# Reading an interface between a two-helix minibinder and an HTH domain

The target here is an HTH cro/C1-type domain-containing protein from Actinomycetaceae, a member of a family best known for binding DNA. The binder is a 67-residue minibinder. The structures and the verdicts on binding below were all computed; none was measured at the bench.

Target sequence: MECSAAELILSKTLARHIRRRREELHKSQEQVALDAGIDRNHYQVIESGRSDRRSNNPLNPQLFTLVKIANALEWSAIDLLAEPLAYYQAASAGNTSTAVPTLPARRQPPR

Starting design: SPMTPEERRRMRNAVPRAILEEKIRESEEEIRAILESGGELSEDERLTLEILREDLEDYRSVLEQLQ

Structure prediction before any mutation:
């Protein structure tokens, strides 16, 4: 699966925003996953910015998953998305036919 | 006359290229900060380092494809 530069930027900045807020709250990934009511391995994948740690696809979580994570991070979904979407908008402005790059494949999961 | 296709592509790619370069520098600084904190890295810090290094690979790959 290909993704645009704007989609990569959105997926990675969203994942980073989630991680940085979790770190600000001094919570582990396991604690946020528990608070959000989602699988810990699924949460870990979300923080990688990909749909699967081994896939070439950018993170594209379901809306209610985002809401659950935002609430667990003591944010609204708007707080979570505002900056990532601003980057997405900037990267995609006037761009309707940009070739879609591919992400490199991963060989081993992180430890 | 209007811009060439190559000139139009270059203009379209200027902003995403600049953002990717910013994110690369951001990731490099974050890696440096983690490693300079000293001591043994926590499990979360080790995972974060792995993710940041993967991010750099992804950013650099896409940046090259925008050339």
């Amino acid at each position: 699966m290909e993704c645009s530069a704007a989609e990569l930027i959105l997926s990675k900045t969203l994942a980073r925003h989630i991680r940085r807020r979790r770190e600000e709250l001094h919570k582990s990934q396991e604690q946020v996953a528990l608070d959000a009511g989602i699988d810990r391995n699924h949460y870990q994948v979300i923080e990688s910015g990909r749909s699967d740690r081994r896939s070439n696809n950018p993170l594209n979580p379901q809306l209610f998953t985002l809401v659950k994570i935002a609430n667990a991070l003591e944010w609204s979904a708007i707080d979570l998305l505002a900056e990532p979407l601003a980057y997405y908008q900037a990267a995609s402005a006037g761009n309707t036919s940009t070739a879609v790059p591919t992400l490199p494949a991963r060989r081993q999961p992180p430890r | 006359s209007p811009m060439t296709p190559e000139e139009r592509r270059r203009m379209r790619n200027a902003v995403p290229r600049a953002i990717l370069e910013e994110k690369i520098r951001e990731s490099e600084e974050e890696i440096r900060a983690i490693l300079e904190s000293g001591g043994e890295l926590s499990e979360d810090e080790r995972l974060t380092l792995e993710i940041l290094r993967e991010d750099l690979e992804d950013y650099r790959s896409v940046l090259e494809q925008l050339q």

The starting design sat on the target with two helices. In helix 1, I19 and L20 packed on the target's I9, while E26 and E30 formed salt bridges with target arginines R16, R19 and R20. K23 hydrogen-bonded to the target's Y87. In helix 2, V62 and L66 covered the target's A5, with V62 also reaching L8 and P101. Acidic residues D44, E54, D55, E57 and D58 paired with basic ones on the target, among them R22, K12, R50 and R106. It was a greasy seam with charge pairs around it.

Each trial changed two binder residues in the working design, meaning the best version so far.

## Trial 1: L20W and V62I

Against this target, the L20W and V62I variant was predicted to be a worse binder than the working design, so neither swap was kept. On helix 1, W20 still packed on the target's I9 and added A5 and L8. On helix 2, V62 had packed on A5, L8 and P101, but I62 only grazed L8 and V100. The bulkier isoleucine may have fitted less well there, though the two swaps can't be separated.

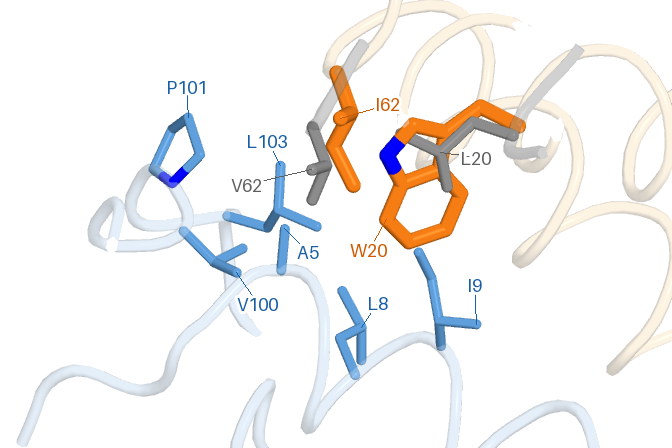
Close-up of L20W and V62I, with the old side chains in gray, the new ones in orange and target residues A5, L8, I9, V100, P101 and L103 in blue. The close-ups each come from a single predicted structure, whose polar contacts are dashed; the text goes by what most predictions agree on, which may be fewer bonds.

## Trial 2: P16M and V62F

P16M plus V62F, and predicted binding to the target: the direction was downward, and the working design stood. M16 on helix 1 kept P16's contact with the target's A91 and added A5 and I9. F62 on helix 2 held A5 and touched S4, but lost L8 and P101. The binder also shifted its pose, and E54 lost its contacts with R106. A large aromatic ring was possibly too big for the valine's place.

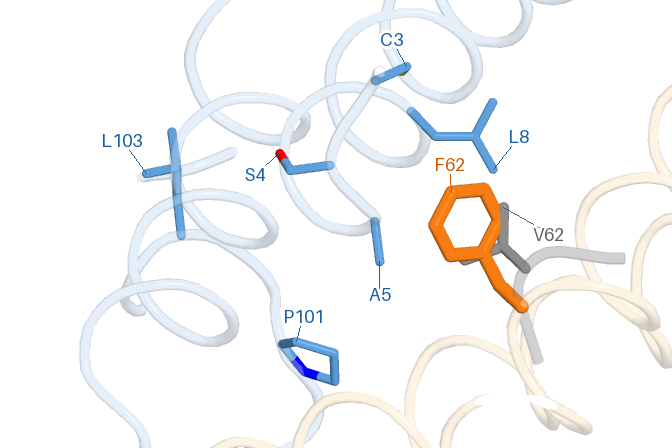
Close-up of V62F beside target residues C3, S4, A5, L8, P101 and L103.

## Trial 3: I19V and L66M

The predicted outcome for I19V and L66M, with the working design as the point of comparison, was a large loss, and both were dropped. On helix 1, I19 had packed on the target's I9, Y87 and A91; the shorter V19 kept the first two and lost A91. Near the end of helix 2, M66 made only slight contact with A5, where L66 had packed firmly, and V62 let go of A5 too. Thinner greasy contact is a plausible reason.

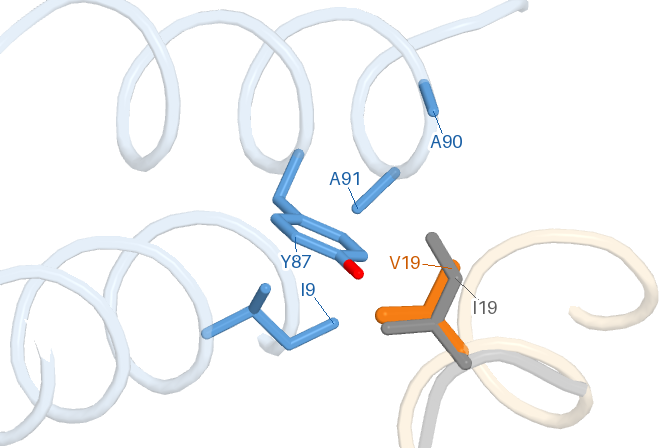
Close-up of I19V beside target residues I9, Y87, A90 and A91.

## Trial 4: R12Y and L52Q

R12Y and L52Q were, relative to the working design, likely neutral for binding the target, and they were not carried forward. Early in helix 1, R12 had packed on the target's N95, and Y12 packed on neighbouring G94 instead. In helix 2, L52 had only brushed R19, while Q52 hydrogen-bonded to R16. S61 lost its contact with P104. These modest gains and losses may simply have cancelled.

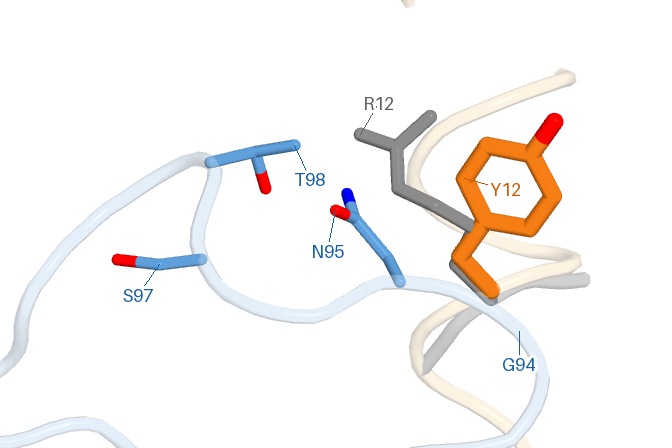
Close-up of R12Y beside target residues G94, N95, S97 and T98.

## Trial 5: K23Y and T48M

Against this target, the K23Y and T48M variant was predicted to be a worse binder than the working design, which stayed unchanged. On helix 1, K23 had packed on the target's T13 and Y87 and hydrogen-bonded to Y87. Y23 hydrogen-bonded to T13 and packed on R16 and Y87. On helix 2, M48 only skimmed R19, where T48 had packed. Nearby, E22 lost its hydrogen bond to Y87 and E30 its salt bridge with R16, and that lost charge pairing may have mattered.

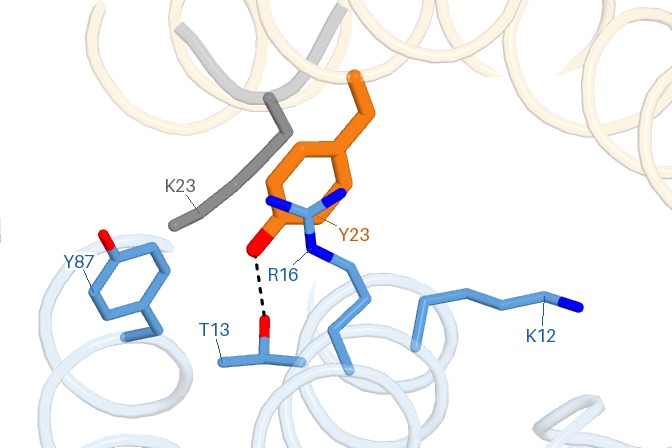
Close-up of K23Y beside target residues K12, T13, R16 and Y87.

## Trial 6: M11R and I51V

M11R plus I51V, and predicted binding to the target: the direction was upward, and both swaps joined the working design. Residue 11, on helix 1, had no steady target contact before or after. On helix 2, V51 packed on the target's S48 just as I51 had. Elsewhere, S27 and D55 both gained bonds to R16, while E30 lost its salt bridge with R16 and E54 its one with R53. The contacts don't clearly explain the gain, nor say which swap brought it.

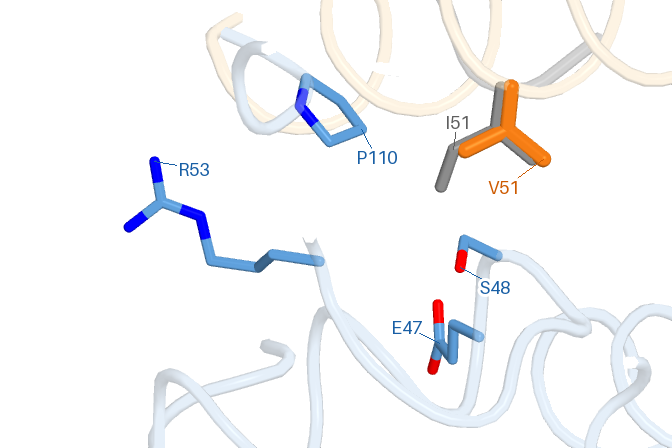
Close-up of I51V beside target residues E47, S48, R53 and P110.

## Trial 7: S61T and V62L

The predicted outcome for S61T and V62L, with the working design as the point of comparison, was a loss, and neither was kept. Both sit late in helix 2. S61 had only grazed the target's T102, and T61 touched nothing steadily. L62 kept A5 and L8 but lost P101, and L66 came away from A5. E50 gained a salt bridge with R53. As with the other larger side chains tried at position 62, extra size may have been unwelcome.

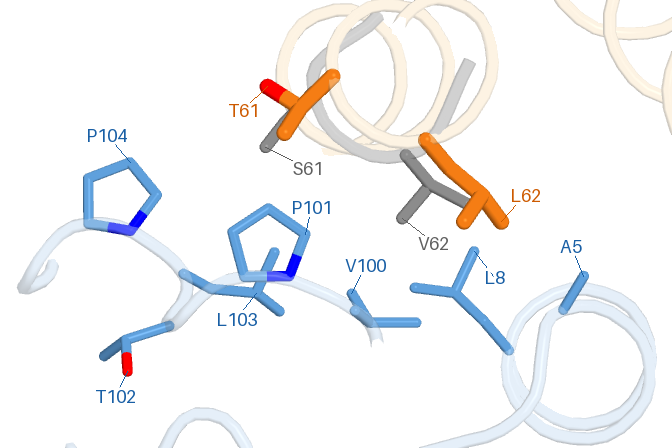
Close-up of S61T and V62L beside target residues A5, L8, V100, P101, T102, L103 and P104.

## Trial 8: E43A and Y59I

E43A and Y59I were, relative to the working design, likely very detrimental to binding the target, and they were discarded. At the start of helix 2, E43 had formed a salt bridge with the target's R40, which A43 could not do. Further along, Y59 had packed on K12, while I59 barely met R16. D44 lost its salt bridge with R22, and V51 and V62 lost packing. Fewer opposite-charge pairs may be part of the reason.

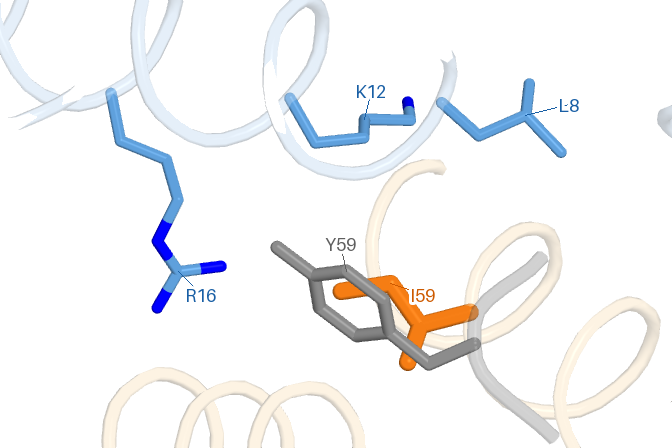
Close-up of Y59I beside target residues L8, K12 and R16.

## Trial 9: K23A and V51P

Against this target, the K23A and V51P variant was predicted to be a far worse binder than the working design, so both swaps were dropped. On helix 1, K23's packing on the target's T13 and Y87 and its hydrogen bond to Y87 vanished; A23 only grazed R16. On helix 2, P51 still packed on S48. E22 lost its bond to Y87 and D55 its salt bridge with R16. Alanine is probably too short to do the lysine's work.

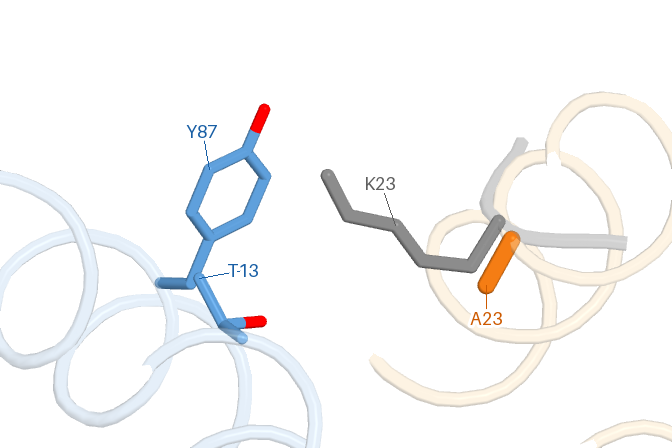
Close-up of K23A beside target residues T13 and Y87.

## Trial 10: E30W and E54Q

E30W plus E54Q, and predicted binding to the target: the direction was steeply downward, and the working design stood. On helix 1, E30 had formed salt bridges with the target's R19 and R20, despite sitting near the like-charged E23 of the target. W30 packed on R16 and R19 instead. On helix 2, E54 had held R106 by salt bridge, packing and a backbone hydrogen bond, while Q54 packed on R50. Losing E30's negative charge among arginines is a likely cost.

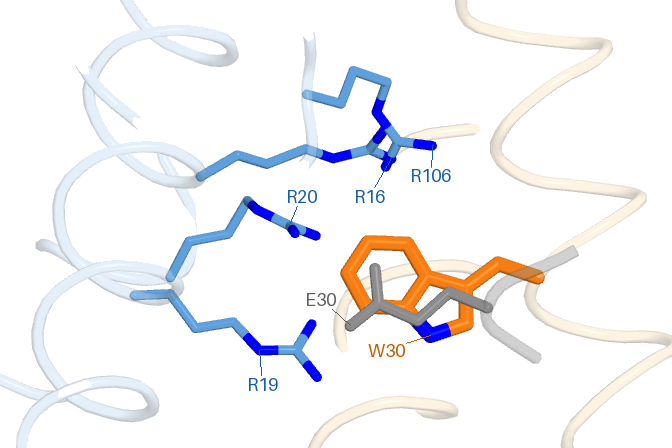
Close-up of E30W beside target residues R16, R19, R20 and R106.

## Trial 11: S27D and V51Q

The predicted outcome for S27D and V51Q, with the working design as the point of comparison, was a loss, and neither went forward. On helix 1, S27's hydrogen bond to the target's R16 became a salt bridge from D27. On helix 2, Q51 kept the packing on S48 and added hydrogen bonds to the S48 backbone and to R53. Yet D44 lost its salt bridge with R22. The local contacts improved on paper, so they don't explain the result.

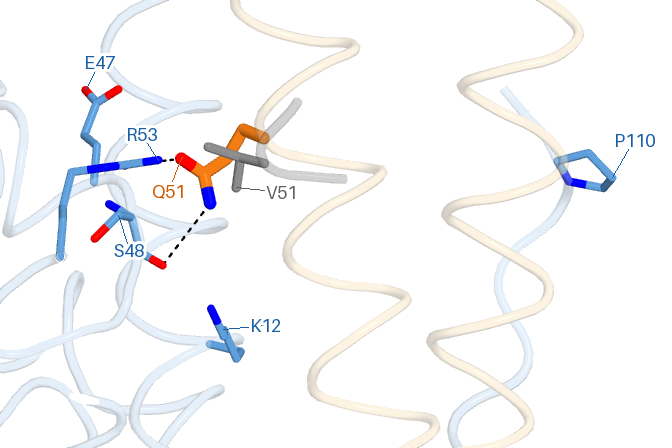
Close-up of V51Q beside target residues K12, E47, S48, R53 and P110.

## Trial 12: D58Y and Q65K

D58Y and Q65K were, relative to the working design, likely beneficial for binding the target, and both were carried forward. On helix 2, D58 had formed salt bridges with the target's K12, R50 and R106. Y58 gave those up, packed on L8 and N56, and hydrogen-bonded to the backbone of P101. K65 packed on P101 as Q65 had. The pose shifted, N13 gained a bond to T98, and E30 regained R16. Tyrosine's mix of ring and polar group may suit this spot, but the swaps came together.

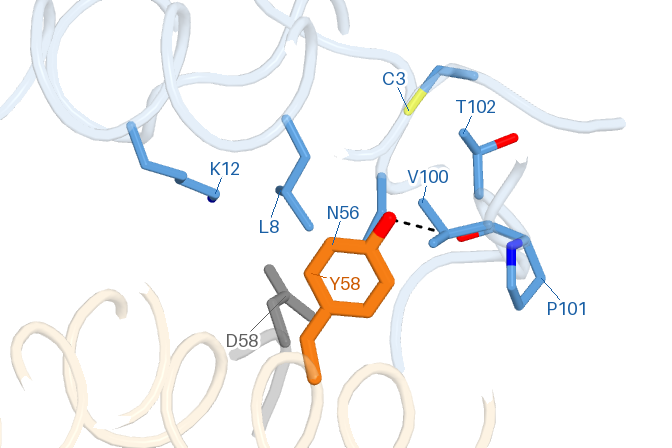
Close-up of D58Y beside target residues C3, L8, K12, N56, V100, P101 and T102.

## Trial 13: E43Y and D44T

Against this target, the E43Y and D44T variant was predicted to be a far worse binder than the working design, and it was set aside. Both positions open helix 2. E43 had only brushed the target's Q44, and Y43 held nothing steadily. D44 had done much more: a salt bridge with R22, packing on S28 and Q29, and a hydrogen bond to the Q29 backbone. T44 kept none of it. An uncharged residue can't replace that salt bridge, which probably hurt.

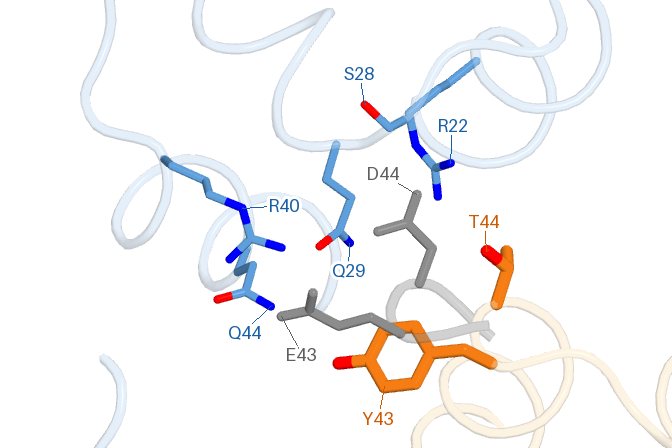
Close-up of E43Y and D44T beside target residues R22, S28, Q29, R40 and Q44.

## Trial 14: L20V and Y58F

L20V plus Y58F, and predicted binding to the target: the direction was steeply downward, and neither swap was kept. On helix 1, L20 had packed on the target's L8 and I9, and the smaller V20 reached only I9. On helix 2, F58 still packed on L8 and N56, and added K12, but the hydrogen bond to the P101 backbone was gone. Phenylalanine has no hydroxyl with which to make it, a likely part of the cost.

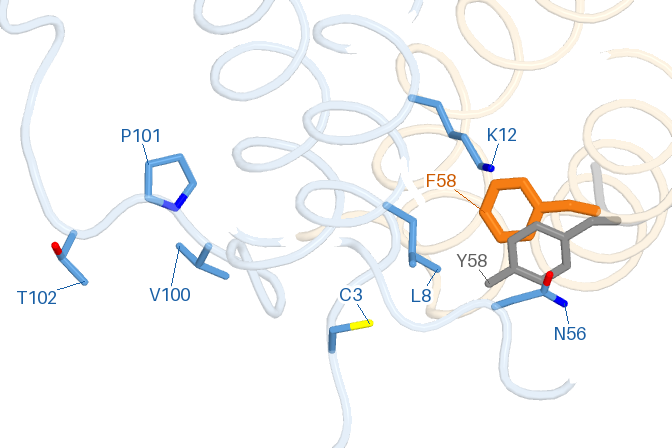
Close-up of Y58F beside target residues C3, L8, K12, N56, V100, P101 and T102.

## Trial 15: P16L and V51K

The predicted outcome for P16L and V51K, with the working design as the point of comparison, was a large loss, and both were dropped. P16, on helix 1, had packed on the target's A91, and V51, on helix 2, on S48. The model could not settle on a trustworthy placement for the variant, so there are no new contacts to compare and no contact-based reason to offer.

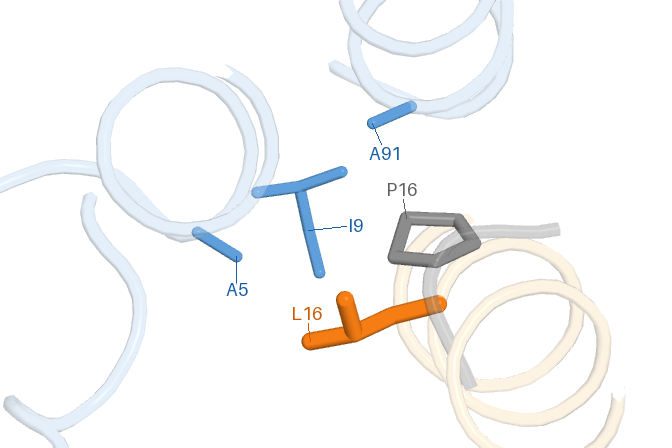
Close-up of P16L beside target residues A5, I9 and A91.

## Trial 16: E54K and L66M

E54K and L66M were, relative to the working design, likely neutral for binding the target, and the working design was left as it was. Both are on helix 2. E54 had a salt bridge with the target's R50, which K54 merely grazed. L66 had packed on A5, T98 and V100, and M66 only brushed A5. D55 picked up a salt bridge with R50, which may have offset the lost charge pair.

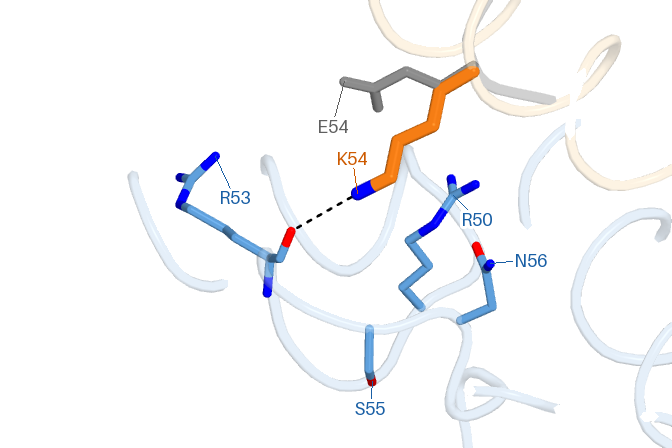
Close-up of E54K beside target residues R50, R53, S55 and N56.

## Trial 17: E57K and Y58E

Against this target, the E57K and Y58E variant was predicted to be a far worse binder than the working design, so neither swap stayed. On helix 2, E57's salt bridge with the target's R106 disappeared, and K57 found no steady partner. E58 kept L8 and paired with K12, but lost N56 and the hydrogen bond to the P101 backbone. The pose shifted, and N13 lost its bond to T98. Putting a positive lysine near R106 was probably unfavorable.

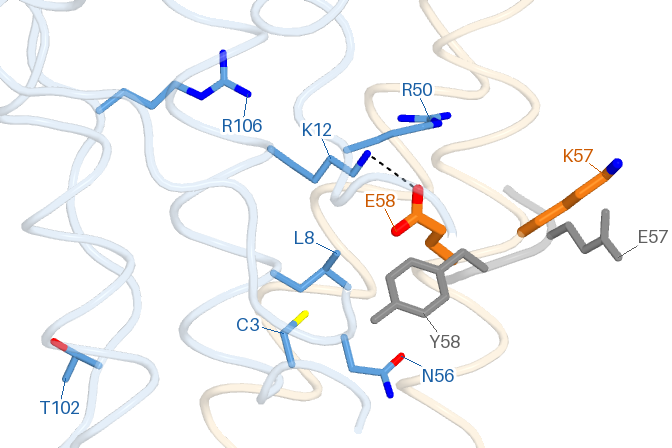
Close-up of E57K and Y58E beside target residues C3, L8, K12, R50, N56, T102 and R106.

## Trial 18: P16Q and E30L

P16Q plus E30L, and predicted binding to the target: the direction was steeply downward, and both were discarded. Both are on helix 1. Q16 kept A91, hydrogen-bonded to its backbone, and added the target's A5 and I9. E30 had formed salt bridges with R16, R19 and R20, whereas L30 only skimmed R19. The pose shifted as well. An uncharged leucine can't pair with arginines, and that is the likelier source of trouble.

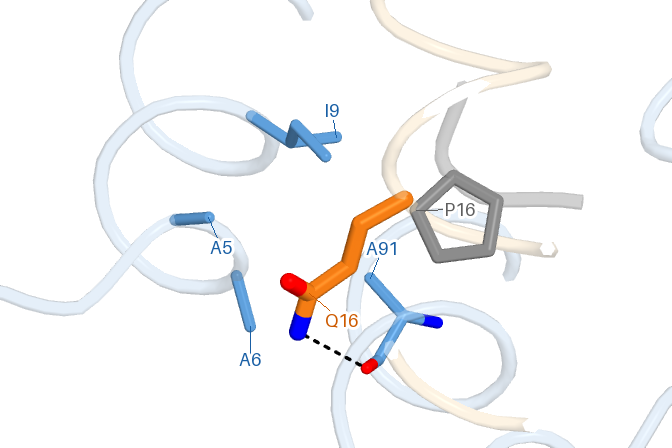
Close-up of P16Q beside target residues A5, A6, I9 and A91.

## Trial 19: E26I and D55N

The predicted outcome for E26I and D55N, with the working design as the point of comparison, was a large loss, and neither was kept. E26, on helix 1, had formed a salt bridge with the target's R16, and D55, on helix 2, one with K12. No reliable pose emerged for the variant, so its contacts can't be read. Both swaps removed a negative charge facing a basic residue, which may be why.

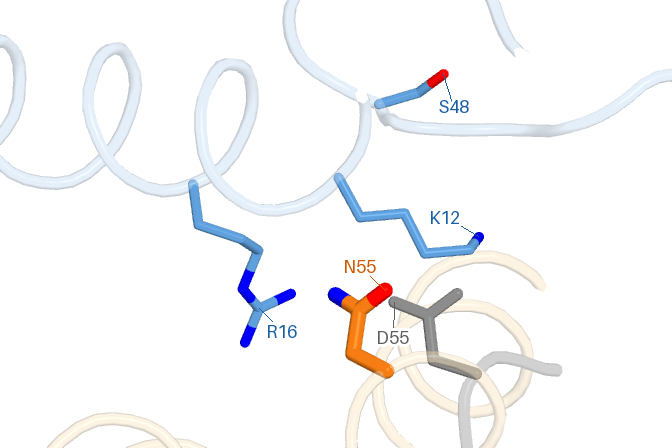
Close-up of D55N beside target residues K12, R16 and S48.

## The best design

The best design carried four swaps from the start: M11R, I51V, D58Y and Q65K. It was predicted to bind far better than the starting design, with a confidently modelled interface.

Final design: SPMTPEERRRRRNAVPRAILEEKIRESEEEIRAILESGGELSEDERLTLEVLREDLEYYRSVLEKLQ

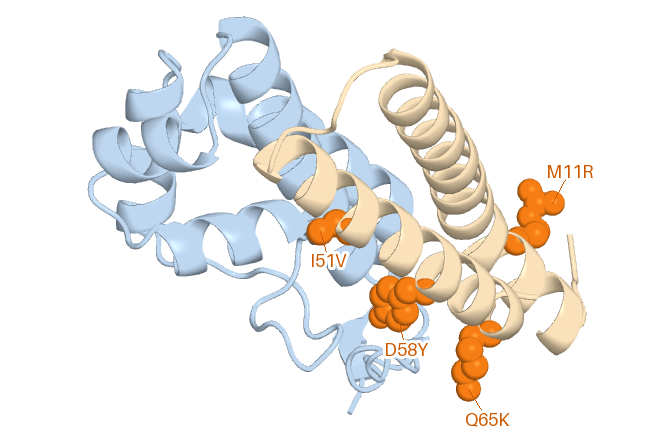
The whole final complex, with the target in pale blue, the binder in pale orange and the side chains that differ from the start as orange spheres.

## What this target wants from a binder

The predictions favor negative charge facing the target's basic residues. E30 is the clearest case: tryptophan and leucine there both came with large losses, though each had a partner swap. E26, D44, D55 and E57 fit the same picture on thinner evidence. E54 looks more forgiving, since lysine there, alongside L66M, cost nothing overall.

Between the charges, the predictions favor greasy side chains of the right size. Valine at 62 outdid isoleucine, phenylalanine and leucine, and leucine at 20 outdid tryptophan and valine, always in paired trials. I19 is probably worth keeping too. L66M is unresolved: it went with a large loss once and no change once.

Position 58 favors tyrosine, which combines packing on L8 and N56 with a hydrogen bond to the P101 backbone. Aspartate, phenylalanine and glutamate all did less well. At 23, lysine beat tyrosine and alanine. At 51, valine was in the better design each time against isoleucine, proline, glutamine and lysine. P16 is best left alone: methionine, leucine and glutamine all came with losses, even where contacts grew.

What to avoid, then, is stripping acids from the arginine-facing side, enlarging V62, or trusting a longer contact list by itself. Because every trial paired two swaps, these are leanings rather than proofs, and single swaps would be the natural way to test them.